# Designing a minibinder against a Steinernema glaseri Fe-S_biosyn domain-containing protein

The target, an Fe-S_biosyn domain-containing protein from Steinernema glaseri, is represented by this sequence: MSIEDSSRISRNLLSLRLPVDTVDLYIRKEESLLAVEQFLESTGPLYSMNISCRNCVVKQSTVDSLIEKFLPVDGSRFTVGGNIHLAKEQLERLILKCELSDKKMEIEVSPEGSTDSSKVTDFFDFDKYYPRKAVQVRKVTATREGAKSEVLVEFLTDAYIRWEWK

The starting design is a 70-residue minibinder: MILFELIQHQYDPDDPDIPEAYLIQKNEKPISKEEFEKYLKAIKKVAEENKDEEGIDLEVKVNGKKIPIR

In silico complex, binder last:
Amino acid sequence: MSIEDSSRISRNLLSLRLPVDTVDLYIRKEESLLAVEQFLESTGPLYSMNISCRNCVVKQSTVDSLIEKFLPVDGSRFTVGGNIHLAKEQLERLILKCELSDKKMEIEVSPEGSTDSSKVTDFFDFDKYYPRKAVQVRKVTATREGAKSEVLVEFLTDAYIRWEWK
Amino acid sequence: MILFELIQHQYDPDDPDIPEAYLIQKNEKPISKEEFEKYLKAIKKVAEENKDEEGIDLEVKVNGKKIPIR
């Protein structure tokens, strides 16, 4: 049974509406996935999240919900790992939310299809949004015209990309 | 001012060394001690009313220090 739907403790704790803004979640078993996805859909806005799903695949509608609930503030972090991947349009939506917030923050995500031979530019059209940039194979540094912050984008590992707004 | 973490570990009672999932809910925006004490009482009440439930461990940390809840 799931961590949230079957557990009396978990259901009752959720009903308290605790004043939390950050969630760390690790899922080891696929059997827990439905209840975890229901939990994530029921949360309020989050300033930070770190969600990992080993040996299971999170629904894309759940990924959409996480992006929607993410509320950037200075120091925010959006990290999804394991078998959680973002489609190109999901990544664009998340990046634009972060850029337009004008906050200092970071995200760490794995785009769909990333490999150890991928380029950062394979997953985001930097030319569309950033007139000033320095482009390398595994790293981009860019600014949006009129923006005060700089974005640094780089591969952390073979498949994971970090975006940092400074 | 209070930063707290509510930590839930779900495990198989027949194999307790390997967690099935864990969930940490926390605040990065501090709250007053008075507000926290209200929530802490509610958390303890949930834990006590459901002390017979197996396969779940609860822990609360306040400003990095573990505190007793059951």

All structures, and all verdicts on whether binding rises, falls or holds, are computed rather than measured.

The binder's second strand pairs with the target strand around Asp24 and Tyr26, while its helix and other strands cover target Ile9, Leu13, Leu18 and Pro19. All mutations are in the binder, and each mutant is compared with the template, the best design so far.

## Proline 19 to isoleucine, glutamine 25 to leucine

Loop residue Pro19 hydrogen-bonds through its backbone to target Arg28; Gln25, on the pairing strand, touches target Val20 and Phe39. Would this mutant outcompete the template?

Prediction: No, it would plausibly lose badly. No reliable pose emerges to explain why.

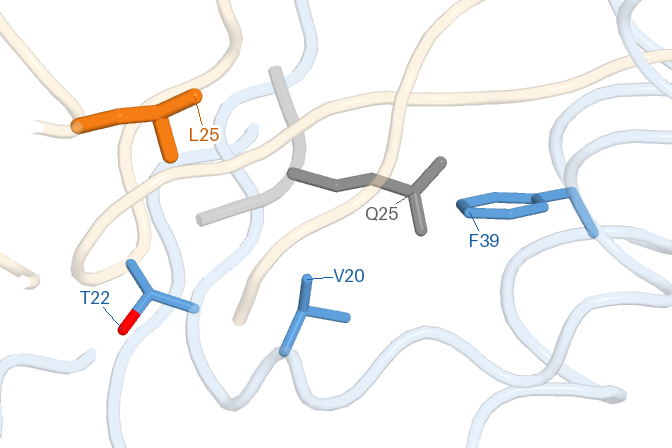
Glutamine 25 to leucine, overlaid on the template's pose near target Val20 and Phe39, with the old side chain gray, the new orange and the target blue. In every panel, a dashed line is a polar contact in that particular model; the text goes by what most predictions agree on, which may be fewer bonds.

## Isoleucine 24 to asparagine, glutamate 53 to valine

Ile24 pairs with target Asp24; loop residue Glu53 hydrogen-bonds to target Ser7 and the backbone of Arg8 and Ile9. Would this mutant hold on more firmly?

Prediction: No, far less firmly. Its pose is uncertain, but valine cannot supply glutamate's side-chain hydrogen bonds.

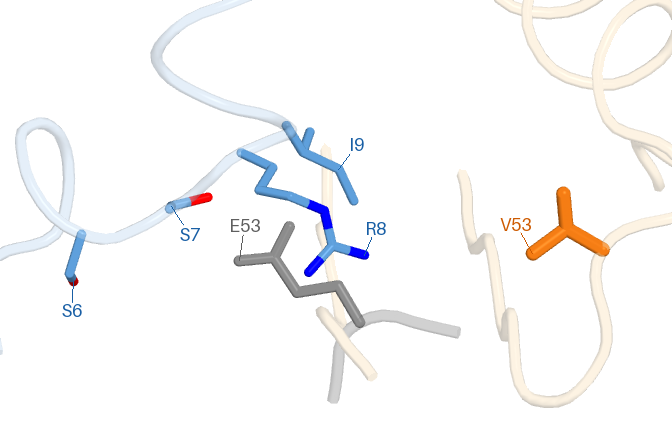
Glutamate 53 to valine, overlaid on the template's pose near target Ser7, Arg8 and Ile9.

## Glutamine 25 to histidine, glutamate 53 to valine

Gln25 rests against target Val20 and Phe39, and Glu53 caps the start of a target helix. Is this a downgrade?

Prediction: Yes, a large one, without a dependable pose. Losing the cap is a shared suspect, though never tested alone.

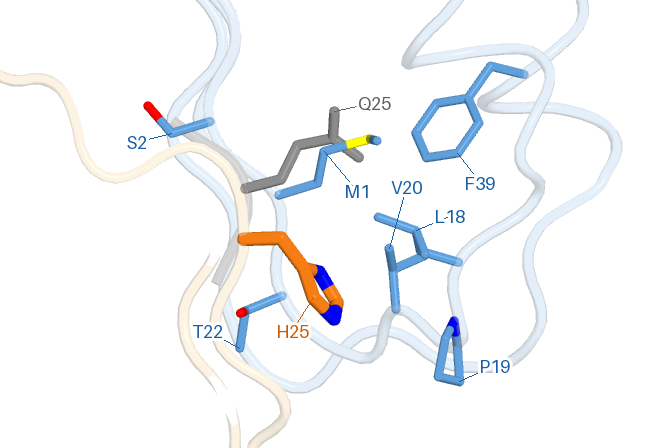
Glutamine 25 to histidine, with target Pro19, Val20 and Phe39.

## Lysine 26 to leucine, glutamate 28 to lysine

Strand residue Lys26 forms a salt bridge with target Asp24, and loop residue Glu28 with target Arg77. Is this a gain or a loss?

Prediction: Seemingly a heavy loss. Backbone bonds survive and Lys28 reaches target Tyr47, but both salt bridges disappear, a possible cause.

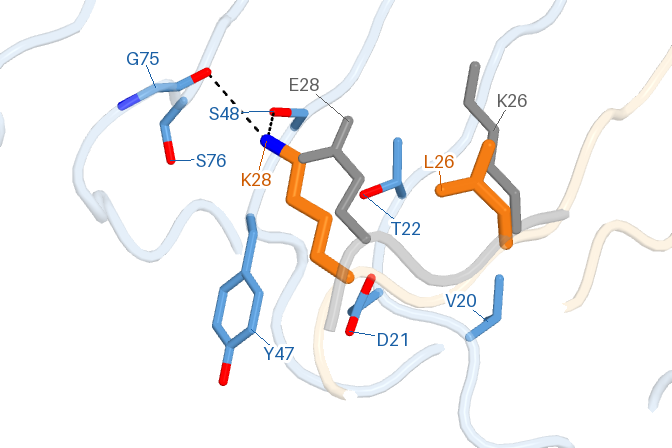
Lysine 26 to leucine and glutamate 28 to lysine, with target Asp21, Thr22 and Tyr47.

## Phenylalanine 4 to leucine, lysine 26 to isoleucine

Phe4, on the first strand, covers target Pro19 and Val20; Lys26 pairs with target Asp21 and Thr22. How does the mutant's affinity compare?

Prediction: It falls far short. The pose shifts and strand pairing frays, with Ile26 moving to target Pro19. Leu4 loses steady contact, perhaps lacking the ring's reach.

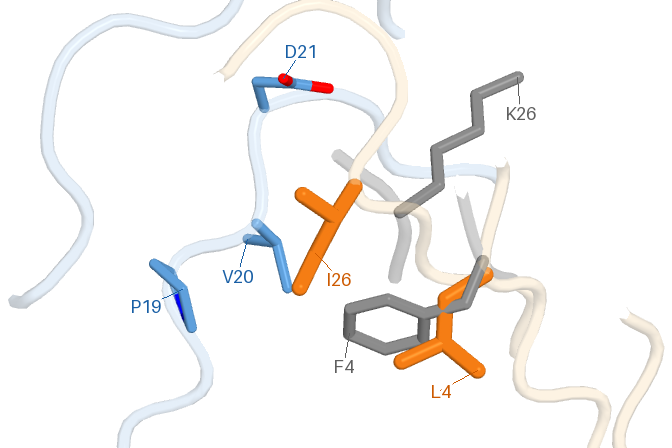
Phenylalanine 4 to leucine and lysine 26 to isoleucine near target Pro19 and Val20, with the template overlaid on the new pose.

## Glutamine 10 to tryptophan, asparagine 27 to methionine

First-strand Gln10 contacts target Met1 and Ile3; loop residue Asn27 grazes target Pro19 and Asp21. Would this mutant outcompete the template?

Prediction: No, it would plausibly lose. Trp10 makes only glancing contacts. Met27 settles on target Leu18 and Pro19, possibly displacing binder Phe4, which loses its packing.

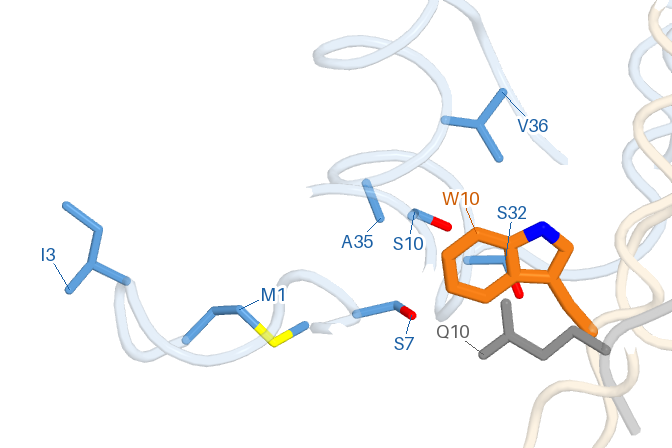
Glutamine 10 to tryptophan, with target Met1, Ile3, Ser7 and Ser10.

## Alanine 21 to glutamate, tyrosine 39 to alanine

Strand residue Ala21 only brushes target Ile3 and Tyr26; helix residue Tyr39 lies on target Leu18 and Pro19. Would this mutant hold on more firmly?

Prediction: Yes, more firmly, and it becomes the template. Glu21 hydrogen-bonds to target Ser32 and the backbone of Arg28 and Lys29. Ala39 still touches target Pro19, now joined by binder Ile31. Either added bonding or relieved crowding could be responsible.

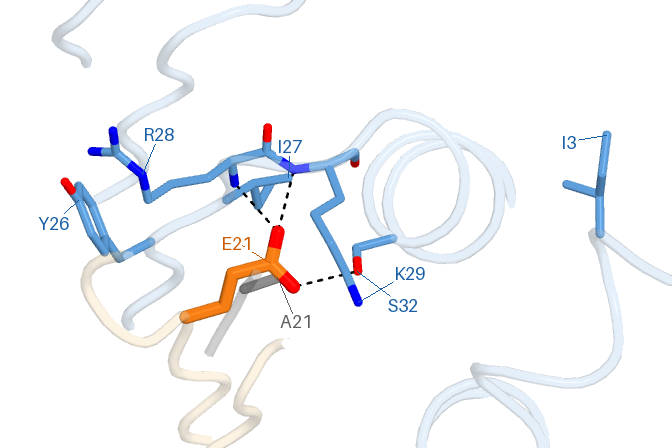
Alanine 21 to glutamate, with target Arg28, Lys29 and Ser32.

## Proline 19 to isoleucine, glutamine 25 to tyrosine

Pro19 now leans on target Arg28, and Gln25 on target Val20. Is this a downgrade?

Prediction: Yes, a large one. The pose shifts, Ile19 has no lasting contact, and Tyr25 meets target Met1 and Leu18 through Val20. Its ring may not fit the original site.

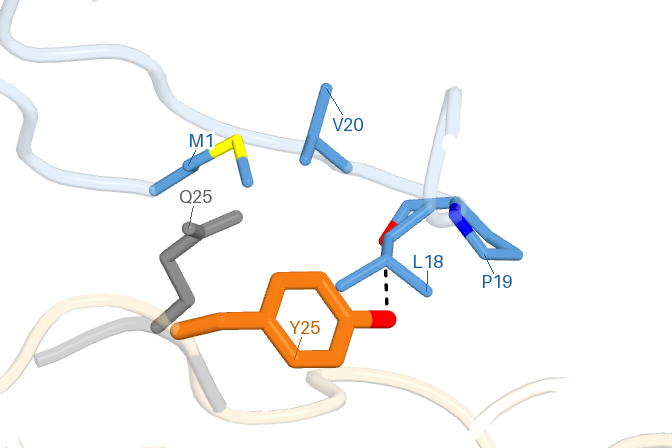
Glutamine 25 to tyrosine near target Met1, Pro19 and Val20, with the template overlaid on the new pose.

## Phenylalanine 4 to histidine, isoleucine 56 to phenylalanine

Phe4 covers target Pro19 and Val20; Ile56, on the third strand, touches target Ile9. Is this a gain or a loss?

Prediction: Seemingly a heavy loss, with no trustworthy pose. Polar histidine may suit that greasy patch poorly, or Phe56 may be too bulky.

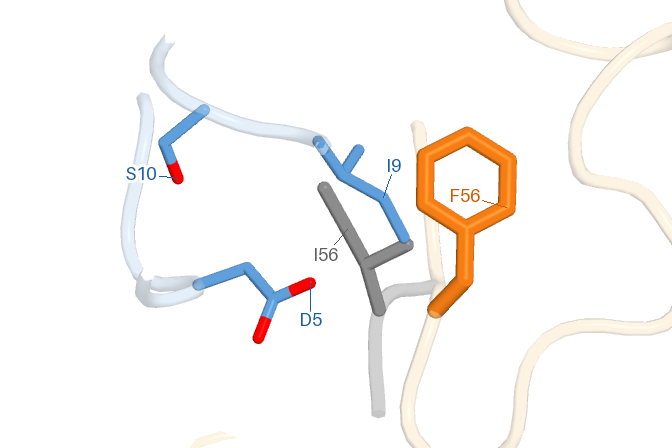
Isoleucine 56 to phenylalanine, with target Asp5, Ile9 and Ser10.

## Phenylalanine 4 to histidine, glutamate 28 to arginine

Phe4 sits on target Pro19 and Val20, while Glu28 contacts target Asp21 and Thr22. How does the mutant's affinity compare?

Prediction: It falls far short, with its placement unresolved. His4 is again suspect, though Arg28 could also repel target Arg77.

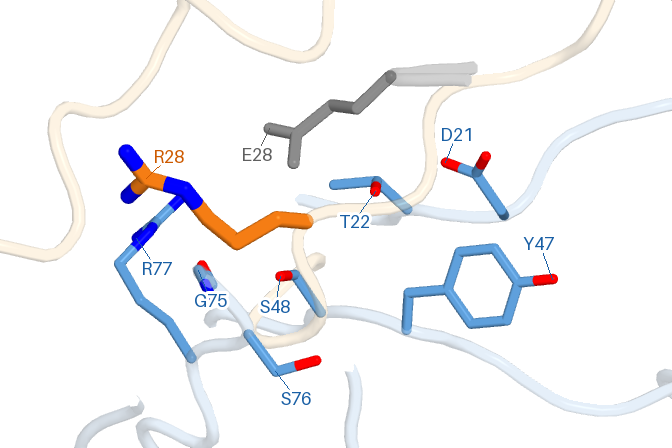
Glutamate 28 to arginine, overlaid on the template's pose near target Asp21, Thr22 and Arg77.

## Tyrosine 22 to arginine, isoleucine 43 to leucine

Strand residue Tyr22 lies against target Asp24 and Tyr26; helix residue Ile43 touches target Leu13 and Leu18. Would this mutant outcompete the template?

Prediction: Plausibly not; they look evenly matched, so the template stays. Arg22 keeps the backbone pairing and forms a salt bridge with target Asp24, perhaps offsetting Leu43's looser fit.

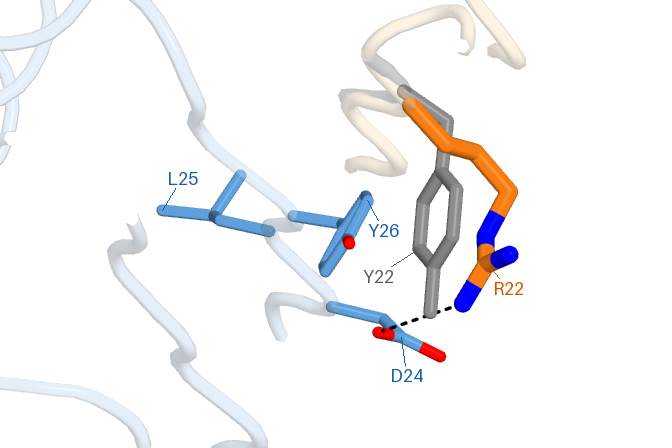
Tyrosine 22 to arginine, with target Asp24 and Tyr26.

## Glutamate 21 to tyrosine, aspartate 52 to alanine

Glu21 bonds to target Arg28, Lys29 and Ser32; loop residue Asp52 forms a salt bridge with target Arg8. Would this mutant hold on more firmly?

Prediction: No, less firmly. Tyr21 turns toward target Ser10 and Leu25, and Ala52 loses contact. The combined loss of polar bonds may matter.

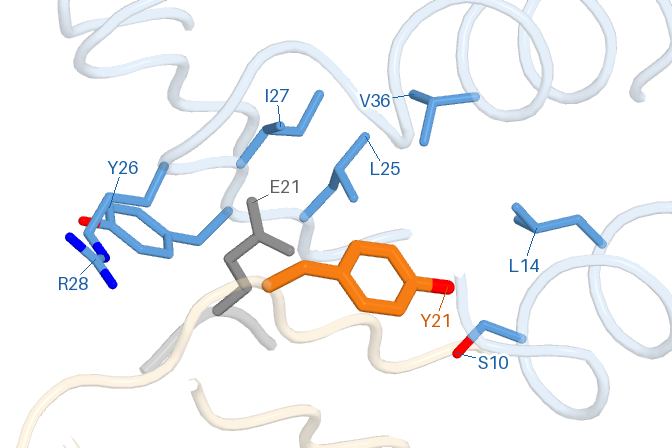
Glutamate 21 to tyrosine, with target Ser10, Leu25 and Arg28.

## Leucine 6 to glutamine, glutamate 21 to glycine

First-strand Leu6 touches target Leu13, and Glu21 engages target Ile27 through Lys29 and Ser32. Is this a downgrade?

Prediction: No, essentially a lateral move, and the template stays. Gln6 touches target Leu13 and Leu18, while Gly21 merely grazes target Tyr26. Glu21's bonds thus seem dispensable here.

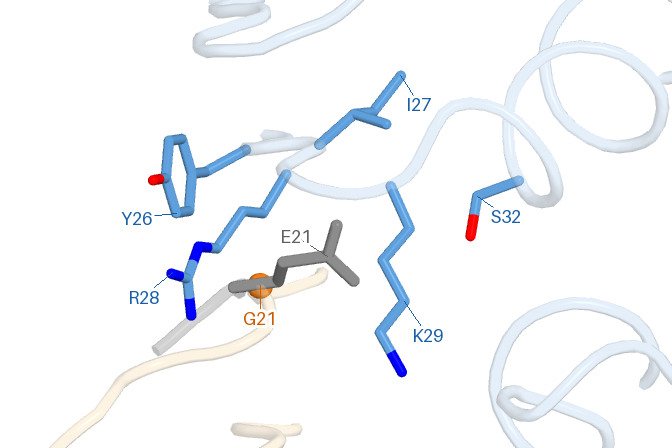
Glutamate 21 to glycine, with target Tyr26, Arg28 and Ser32.

## Glutamine 25 to tryptophan, aspartate 52 to glutamate

Gln25 touches target Val20, and Asp52 pairs its charge with target Arg8. Is this a gain or a loss?

Prediction: Seemingly a heavy loss. Glu52 loses contact, and Trp25 meets target Met1, Leu18 and Pro19 in a shifted pose. As with tyrosine, bulk is a likely cause.

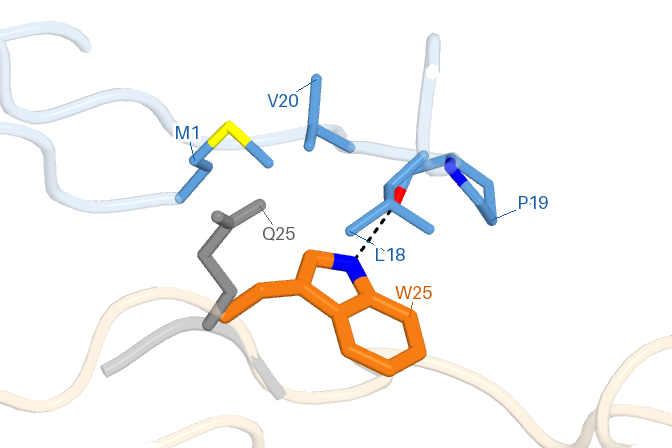
Glutamine 25 to tryptophan near target Met1, Leu18 and Pro19, with the template overlaid on the new pose.

## Proline 19 to isoleucine, glutamine 25 to leucine, on the current template

Pro19 rests on target Arg28, and Gln25 on target Val20. How does the mutant's affinity compare?

Prediction: It outperforms the template and replaces it. Ile19 only skims target Tyr26, but Leu25 nestles among target Val20, Val23 and Phe39, a plausible hydrophobic match. The same pair fared badly before Glu21 and Ala39 arrived, so context matters; perhaps removing binder Tyr39 makes room.

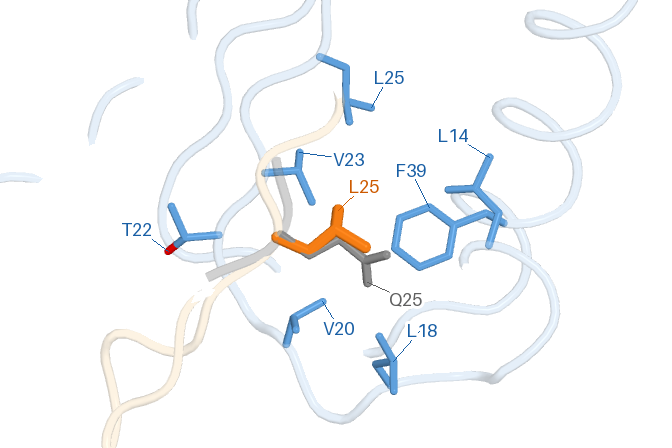
Glutamine 25 to leucine, with target Val20, Val23 and Phe39.

## Leucine 23 to serine, leucine 58 to proline

Leu23, on the pairing strand, contacts target Ser10, Leu14 and Leu25; third-strand Leu58 brushes target Ile9 and Leu13. Would this mutant outcompete the template?

Prediction: No, it would plausibly lose badly. Ser23 scarcely reaches the target's leucines, probably leaving a gap. Pro58 touches target Ile9 and Leu13 but may distort its own strand.

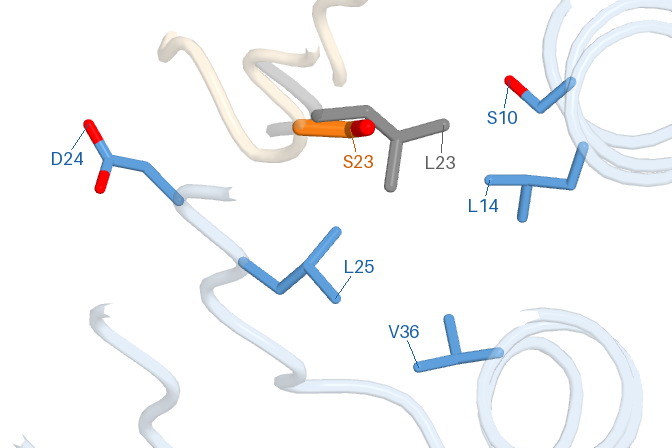
Leucine 23 to serine, with target Ser10, Leu14 and Leu25.

## Lysine 26 to isoleucine, glutamate 53 to serine

Lys26 pairs with target Asp21 and Thr22, and Glu53 bonds to target Ser7 through Ile9. Would this mutant hold on more firmly?

Prediction: No, less firmly. Ile26 preserves the pairing, while Ser53 loses contact, probably being too short to cap the helix.

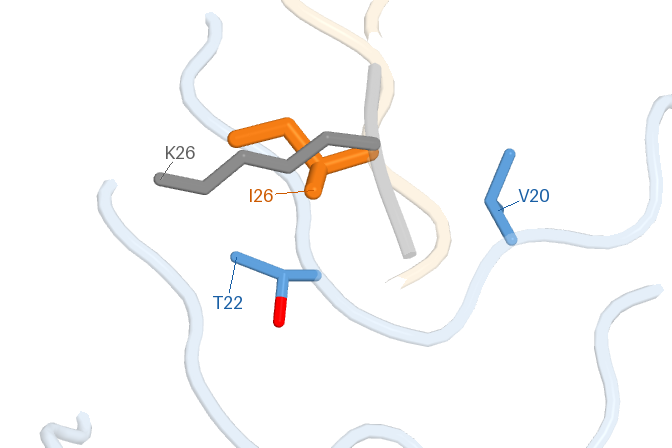
Lysine 26 to isoleucine, with target Val20 and Thr22.

## Isoleucine 43 to lysine, glutamate 53 to threonine

Ile43 covers target Leu13 and Leu18, while Glu53 holds target Ser7 through Ile9. Is this a downgrade?

Prediction: Yes, a large one, with no credible pose. It may both bury a charge among leucines and remove the cap.

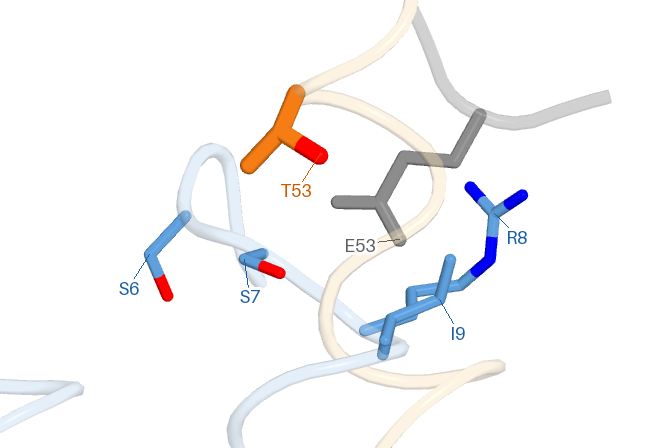
Glutamate 53 to threonine, overlaid on the template's pose near target Ser7, Arg8 and Ile9.

## Glutamine 10 to tyrosine, glutamate 28 to serine

Gln10 now touches target Ser7, and Glu28's backbone bonds to target Asp21. Is this a gain or a loss?

Prediction: Seemingly neither; the template stays. Tyr10 touches target Ser6 and Ser7, and Ser28 adds a hydrogen bond to target Asp21, perhaps balancing bonds lost by binder Glu21.

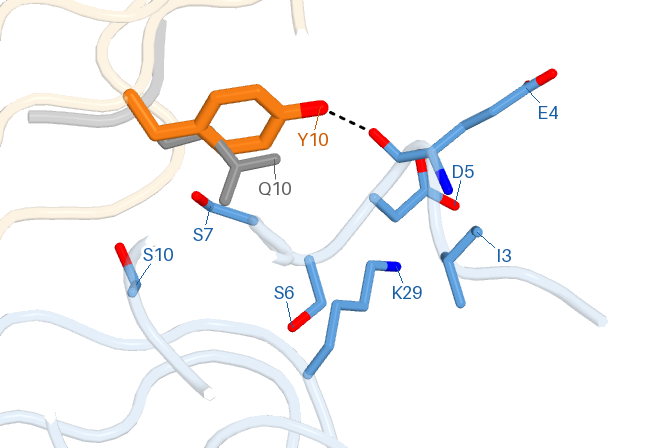
Glutamine 10 to tyrosine, with target Ser6 and Ser7.

## What this target wants

The best design carries isoleucine 19, glutamate 21, leucine 25 and alanine 39, and is predicted to bind far better than the start: MILFELIQHQYDPDDPDIIEEYLILKNEKPISKEEFEKALKAIKKVAEENKDEEGIDLEVKVNGKKIPIR

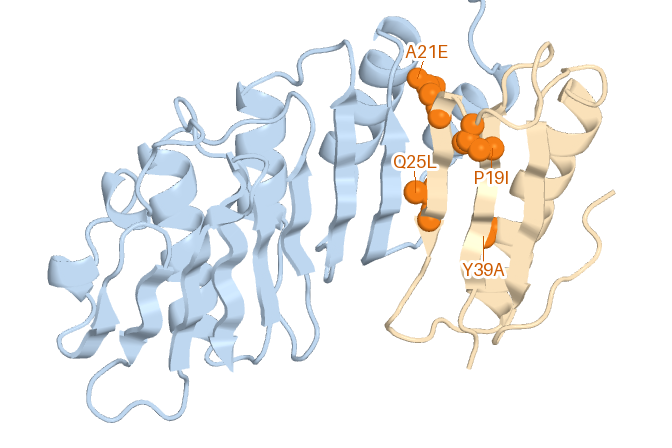
The final complex, with the target pale blue, the binder pale orange and mutated side chains as orange spheres.

Mutations always come in pairs here, so individual roles remain inferences. The predictions favor a binder strand, positions 22 to 26, paired with target Asp21 through Tyr26. They favor hydrophobic side chains around it: Phe4 over target Pro19 and Val20, Leu23 against target Leu14 and Leu25, and Ile43 over target Leu13 and Leu18. Leu25 suits the site at target Val20, Val23 and Phe39, though only alongside Glu21 and Ala39 in these mutants.

The predictions also favor Glu53 capping the target helix at Arg8 and Ile9, with Asp52 beside it and Lys26 retained. Positions 6, 10, 21 and 22 tolerate some substitutions. They disfavor aromatic rings at 25, a smaller or polar residue at 4, serine at 23, lysine at 43, positive charge at 28, proline at 58 and short side chains at 53.